# Redesigning a minibinder for a Massilia STY0301 family protein

Target, a STY0301 family protein from Massilia (possibly a single domain): MRFRDAVFFPLFGVILQAVADAAPKAYVCPKSISEAALHVLAPGEEWKPFVSSPLYLSGAAPADGPPARLGILREDTATKTKAGWSRRYSLDGRYPEGKWLRCDYGSLGEVSMAKRLPDDTQSCTVKGKQGEHVGEAQIEVHCL

Starting binder: MEEILERFREFKDGSHRNAVVYSAAYYIKLQALRRGKDWIRENREEIERLLREAGFSEEQIREVFEILE

Backbone model:
Amino acid sequence: MRFRDAVFFPLFGVILQAVADAAPKAYVCPKSISEAALHVLAPGEEWKPFVSSPLYLSGAAPADGPPARLGILREDTATKTKAGWSRRYSLDGRYPEGKWLRCDYGSLGEVSMAKRLPDDTQSCTVKGKQGEHVGEAQIEVHCL
Amino acid sequence: MEEILERFREFKDGSHRNAVVYSAAYYIKLQALRRGKDWIRENREEIERLLREAGFSEEQIREVFEILE
Repeated sequence: MRFRDAVFFPLFGVILQAVADAAPKAYVCPKSISEAALHVLAPGEEWKPFVSSPLYLSGAAPADGPPARLGILREDTATKTKAGWSRRYSLDGRYPEGKWLRCDYGSLGEVSMAKRLPDDTQSCTVKGKQGEHVGEAQIEVHCL
Repeated sequence: MEEILERFREFKDGSHRNAVVYSAAYYIKLQALRRGKDWIRENREEIERLLREAGFSEEQIREVFEILE
């Protein structure tokens, strides 16, 4: 019985550290920009603006810098099937204004919203499929 | 056209290497939305000249127009 105690140096037992895998982090674009959030400045007092529909999410990608920089990254790989599409982006190298997730809205992508990604983000995969509304895409973003 | 040249210079000099060509192509599409659907076709030689003046290589210019097809 006591020789079992000589086997106990817990210092050298298997330390099963939960290795924090580089699990993909999910990012969620807002699904739409509501009518109430869309503000139109009329060109003069006689013109009355009206927004009759939300703008639905139509695209997403990681970007080189904030939206006004127009830093459009080339994807590493892309696949497209009738079920949907997938694009992978490498985010290595220097990004002087940071790495950002850009979410595009409207059938022509005419409005964007973006948020900054962690500076150590290594890659993103963006997957999309046709959404319920005209021009809408359902989009999943996972970055490492 | 001076505004366009300055923007091309910003892409060439300030963009991540993977964004130089795509950013220029996307900007040209935005210009066409503002100026009219035929603007790219009618102004192709001038757009190419501005890209060269901004320092884009002939290969990069070719890639830009391949994207715009």

The site centred on a target loop carrying L70, I72 and R74, with D64, R69, D92 and Y95 nearby. The binder's first two helices packed around target L70 and I72, and the loop between them reached toward target D64, R74 and D92.

All structures and binding effects described here were computed, not measured. Each variant was built from the baseline, the best design up to that point, and compared with it. Swaps always name binder residues.

## 1. H16P

Binder H16 lay against target D64 and Y95 and hydrogen-bonded to D64 and the D92 backbone.

The H16P change was predicted to help binding, and it entered the baseline. Proline kept the packing without those hydrogen bonds. Binder S15 now bonded to target D64 and binder E10 paired with target R69, while binder R17 lost target D92. Proline restricts the backbone and may have steadied the loop.

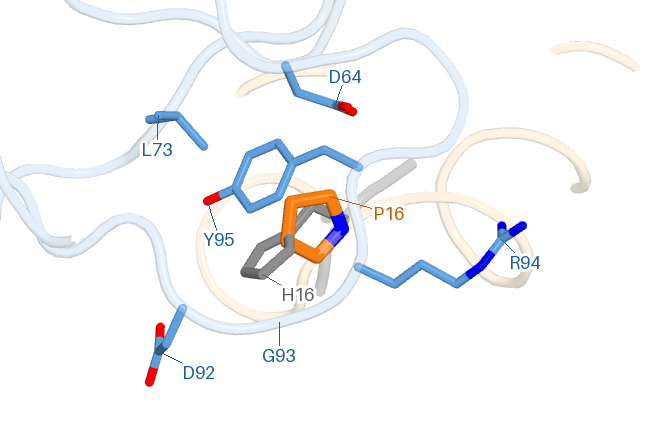
H16P near target D64, D92 and Y95, with the old side chain gray, the new one orange and target residues blue. These views use one predicted model apiece and draw its polar contacts as dashes; the text follows the consensus of the predictions, so the two can differ.

## 2. E10P + S15Q + A19L + Y22F

Binder E10 and S15 contacted target R69, and S15 also bonded to D64. Binder A19 grazed the site, and Y22 covered target I72 and R74.

Our calculations indicated that these swaps strongly disfavored complex formation. No reliable pose emerged. Proline may have disrupted the first helix, though its effect was not isolated.

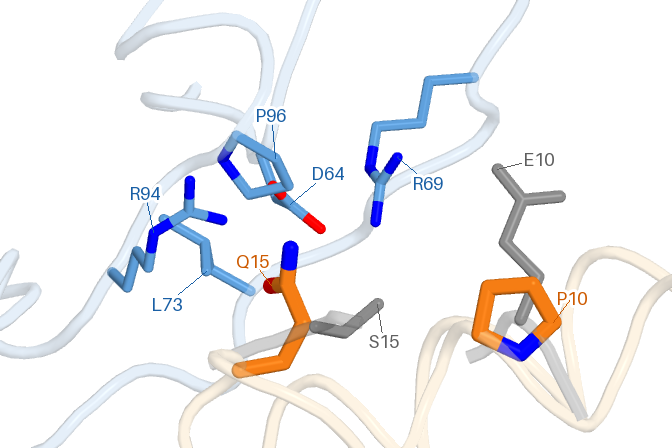
E10P and S15Q near target D64 and R69, with the variant laid onto the baseline pose.

## 3. E10R + A19D + Y26E

Binder E10 paired with target R69 but sat near the like-charged E97. Binder A19 made little contact, and Y26 covered target L70 and I72.

In the binder, this combination was predicted to weaken binding greatly. Binder R10 paired with target E97, and D19 with target R74, but E26 no longer packed against L70. Losing aromatic cover over a hydrophobic patch may have outweighed the new salt bridges.

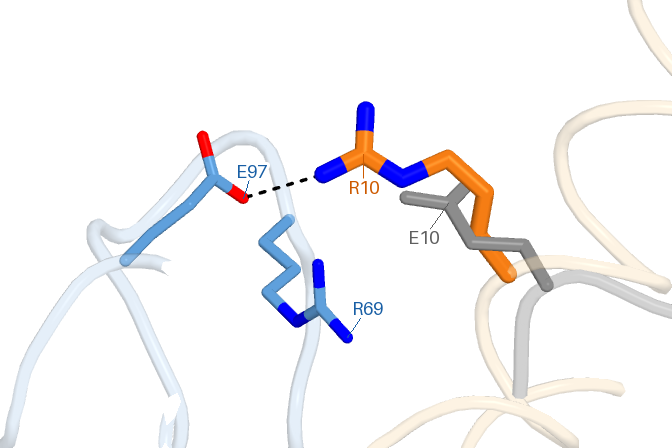
E10R beside target R69 and E97.

## 4. P16W + N18D + S23M + L30V

Binder P16 rested on target D64 and Y95, and N18 bonded to the target backbone at R74 and S90. Binder S23 bonded to the target I72 backbone, and L30 touched L70.

These changes were predicted to hurt binding badly. The complex could not be modelled with confidence. Tryptophan and methionine may have been too bulky for such close-fitting positions.

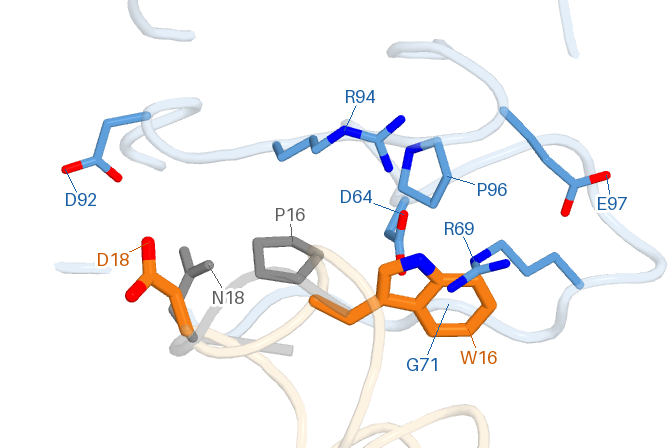
P16W and N18D near target D64 and D92, with the variant laid onto the baseline pose.

## 5. N18Y + Y22E + Y26A + E63R

Binder N18 bonded to target R74 and S90, while Y22 and Y26 together covered target L70, I72 and R74. Binder E63 only brushed target R74.

Calculations indicated that the set heavily disfavored the complex, and no dependable pose was found. Removing both rings plausibly stripped away much of the hydrophobic contact.

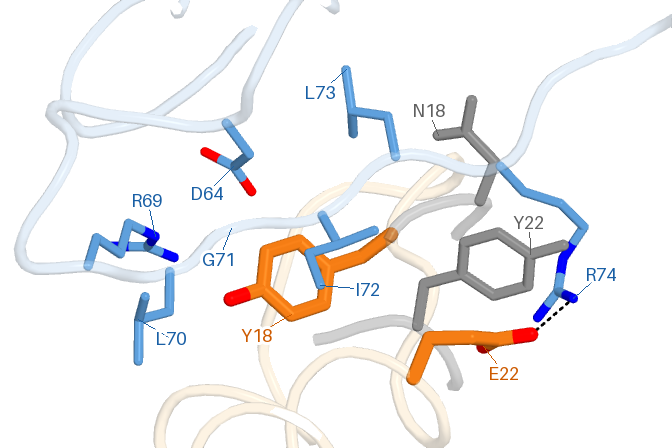
N18Y and Y22E near target I72 and R74.

## 6. R17Q

Binder R17 had no lasting contact with the target in the baseline.

R17Q was expected to leave binding about as it was, and it was not kept. Glutamine found no steady partner either, which probably explains the result. A new salt bridge from binder E63 to target R74 brought no clear gain.

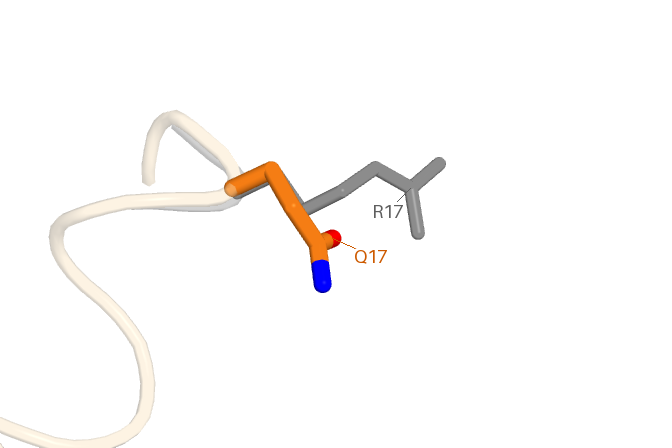
R17Q, with no target residue close enough to be drawn.

## 7. R17Q + N18L + A19D

Binder R17 was unengaged, N18 bonded to the backbone of target R74 and S90, and A19 lightly touched target D64, I72 and L73.

The triple change was predicted to help binding and was carried forward. The pose shifted. Binder Q17 took over the backbone bond to target R74, packed against S90, L91 and Y95, and hydrogen-bonded to D92 and Y95. Binder L18 settled on target D64 and G71, while D19 made a backbone bond to target I72 and lay against R74. Since R17Q alone had been neutral, its new role apparently depended on the neighboring swaps.

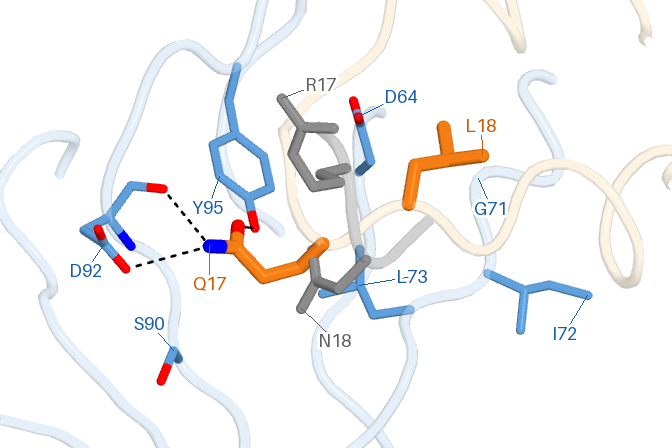
N18L and R17Q among target D64, G71, S90, D92 and Y95.

## 8. F11M + S15W + Q17Y + D19E

Binder F11 packed against target L70, and S15 bonded to target D64. Binder Q17 and D19 held the target backbone at R74 and I72.

Our calculations indicated that these swaps sharply disfavored association. No trustworthy pose remained, perhaps because two large rings could not fit where smaller polar residues had hydrogen-bonded.

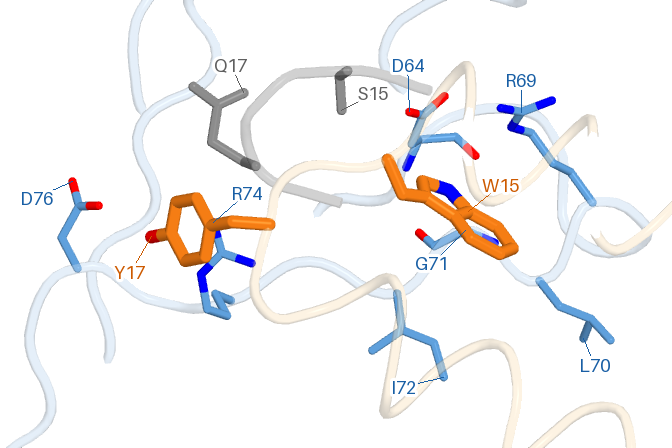
Q17Y and S15W near target D64 and R74, with the variant laid onto the baseline pose.

## 9. E10R + V21G + Y22K + L33R

Binder E10 now held target R69 only through a backbone bond, and Y22 packed against target I72. Binder V21 and L33 had no steady contacts.

Together, these swaps were predicted to strengthen binding, and all entered the baseline. Binder R10 paired with target E97, despite the nearby positive R69. Binder K22 kept the packing on target I72 and added a salt bridge to E75. Binder G21 stayed clear of the target, and R33 grazed target L108. Better charge matching was a likely cause, although E10R had also appeared in the much poorer variant 3.

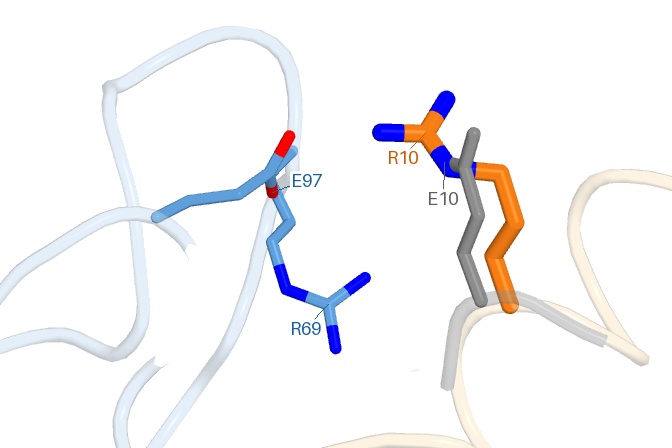
E10R near target R69 and E97.

## 10. S15Y + Q17R + D19R

Binder S15 bonded to target D64, Q17 to target D92 and Y95, and D19 lay against target R74.

The change was predicted to hurt binding severely. Binder Y15 lost target D64. Binder R17 paired with it instead, but gave up D92 and approached the positive R69. Binder K22 also lost target E75. The larger side chains seemed to unseat the loop.

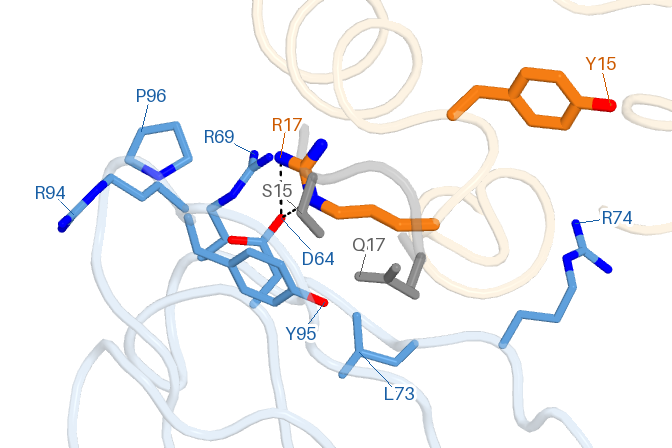
Q17R and S15Y near target D64, R69 and Y95.

## 11. R7N + L18N + L30A

Binder R7 bonded to the target A68 backbone, L18 packed against target D64 and G71, and L30 touched target L70.

Calculations indicated that this trio strongly disfavored the complex. Binder N7 bonded to target R69, and N18 to D64 and R74, but A30 scarcely reached L70 and the salt bridge to E75 disappeared. The new hydrogen bonds apparently did not repay those losses.

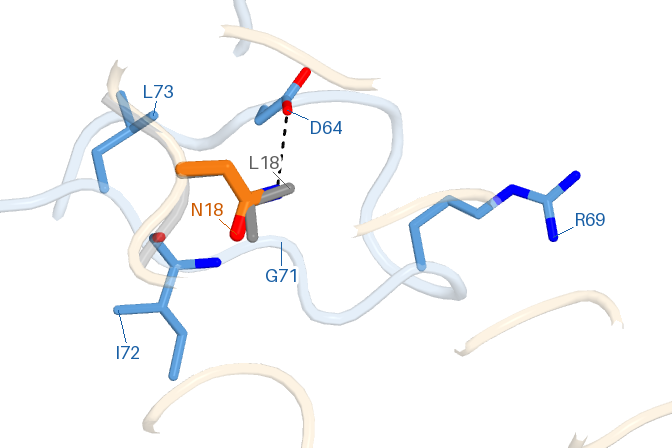
L18N beside target D64 and G71.

## 12. F11A + K22Q + R33L

Binder F11 covered target L70, K22 contacted target I72 and E75, and R33 skimmed target L108.

These swaps were expected to weaken binding substantially. Binder A11 no longer reached target L70, and L33 had no steady contact. Binder Q22 still lay on target I72 but lacked the charge to pair with E75. Lost packing and the lost salt bridge could both have contributed.

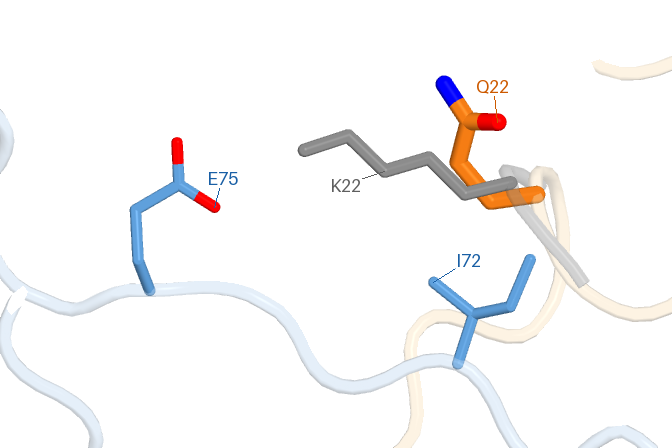
K22Q beside target I72 and E75.

## 13. D13R + P16F + Q17E + L18K

Binder D13 grazed target R69 and R94, and P16 contacted target R74 and G93. Binder Q17 bonded to target R74, D92 and Y95, while L18 rested on target D64 and G71.

The changes were predicted to do great harm to binding. Binder F16 lay against target D64, but R13, E17 and K18 had no steady partners. Repulsion between binder E17 and target D92 may have helped dislodge the loop.

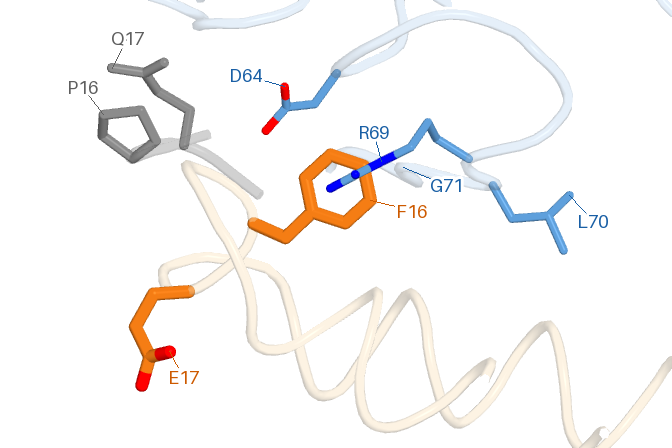
Q17E and P16F near target D64 and R69, with the baseline binder laid onto the new pose.

## 14. Q60E

Binder Q60, in the fourth helix, made no steady contact with the target.

Our calculations indicated that Q60E was roughly neutral toward complex formation, so the baseline stood. Glutamate likewise stayed out of the interface, though binder L18 gained a backbone bond to target R74.

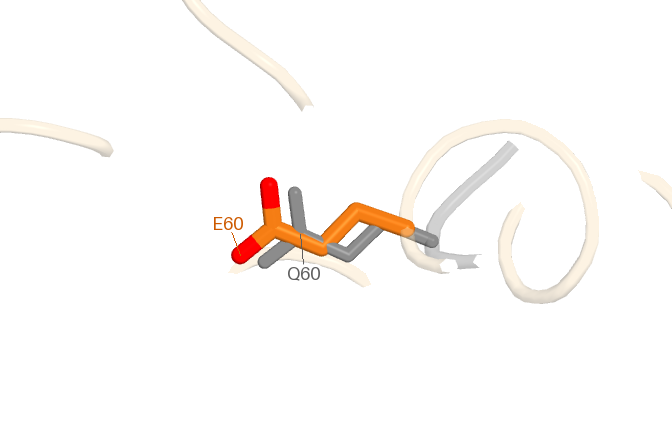
Q60E, with no target residue near enough to be shown.

## 15. R10E + Q17R + L18N + D19R

Binder R10 paired with target E97. Binder Q17 bonded to target D92 and Y95, L18 touched target D64 and G71, and D19 lay against target R74.

This set was predicted to weaken binding greatly. Binder E10 paired with target R69, and R17 with target D76 and D92. However, position 17 lost target L91 and Y95, binder N18 lost G71, and K22 lost E75. Binder R19 also placed a positive charge against target R74. Salt bridges seemed a poor substitute for the loop's earlier fit.

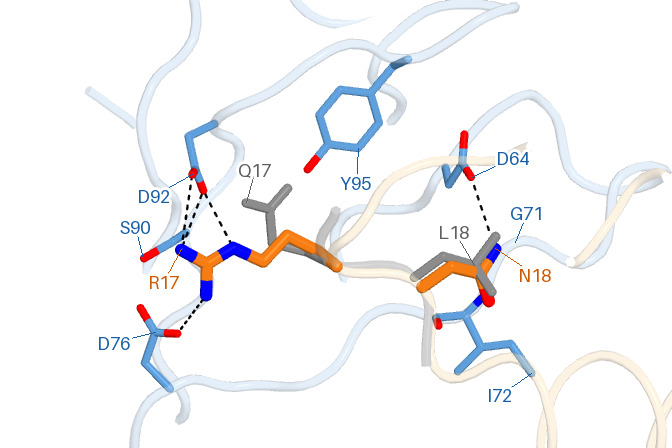
Q17R and L18N near target D64, D76, D92 and Y95.

## 16. Q17M + D19E + Y27E + L30Y

Binder Q17 bonded to target D92 and Y95, D19 packed against target R74, and Y27 and L30 touched target L70.

The change was predicted to hurt binding considerably. Binder M17 kept some packing but lost the bonds to target D92 and Y95, and E19 no longer lay on R74. Binder E27 and Y30 still touched target L70, but Y26 did not. Both the polar network and the hydrophobic patch probably suffered.

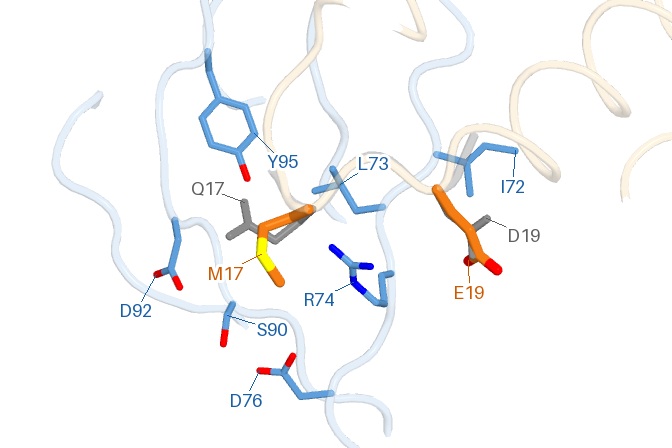
Q17M and D19E near target R74, D92 and Y95.

## What this target wants from a binder

The best design was variant 9, which combined E10R + H16P + R17Q + N18L + A19D + V21G + Y22K + L33R. It had a confidently modelled interface and far better predicted binding than the start.

Final binder: MEEILERFRRFKDGSPQLDVGKSAAYYIKLQARRRGKDWIRENREEIERLLREAGFSEEQIREVFEILE

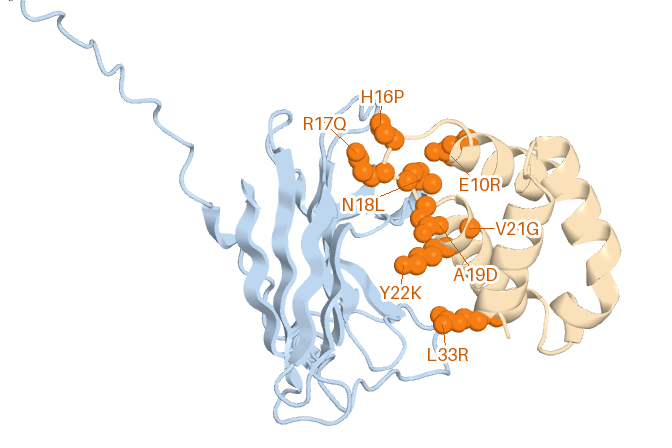
The final complex, with the target pale blue, the binder pale orange and side chains that differ from the start as orange spheres.

The predictions favor large hydrophobic side chains around target L70 and I72, supplied by binder F11, Y26, Y27 and L30. Beside them, binder S23 and R7 hydrogen-bond to the target backbone.

In the binder loop, they favor a small hydroxyl at 15 for target D64, proline at 16, and a neutral amide at 17 for target D92 and Y95. Leucine at 18 packs against target D64 and G71, and aspartate at 19 lies by target R74. At the edges, positive side chains at binder 10 and 22 meet target E97 and E75.

The predictions argue against crowding the loop, charging position 17 in this pose, or thinning the cover on target L70, even in exchange for new polar contacts. Because most swaps came in groups, these preferences are better supported as a pattern than position by position.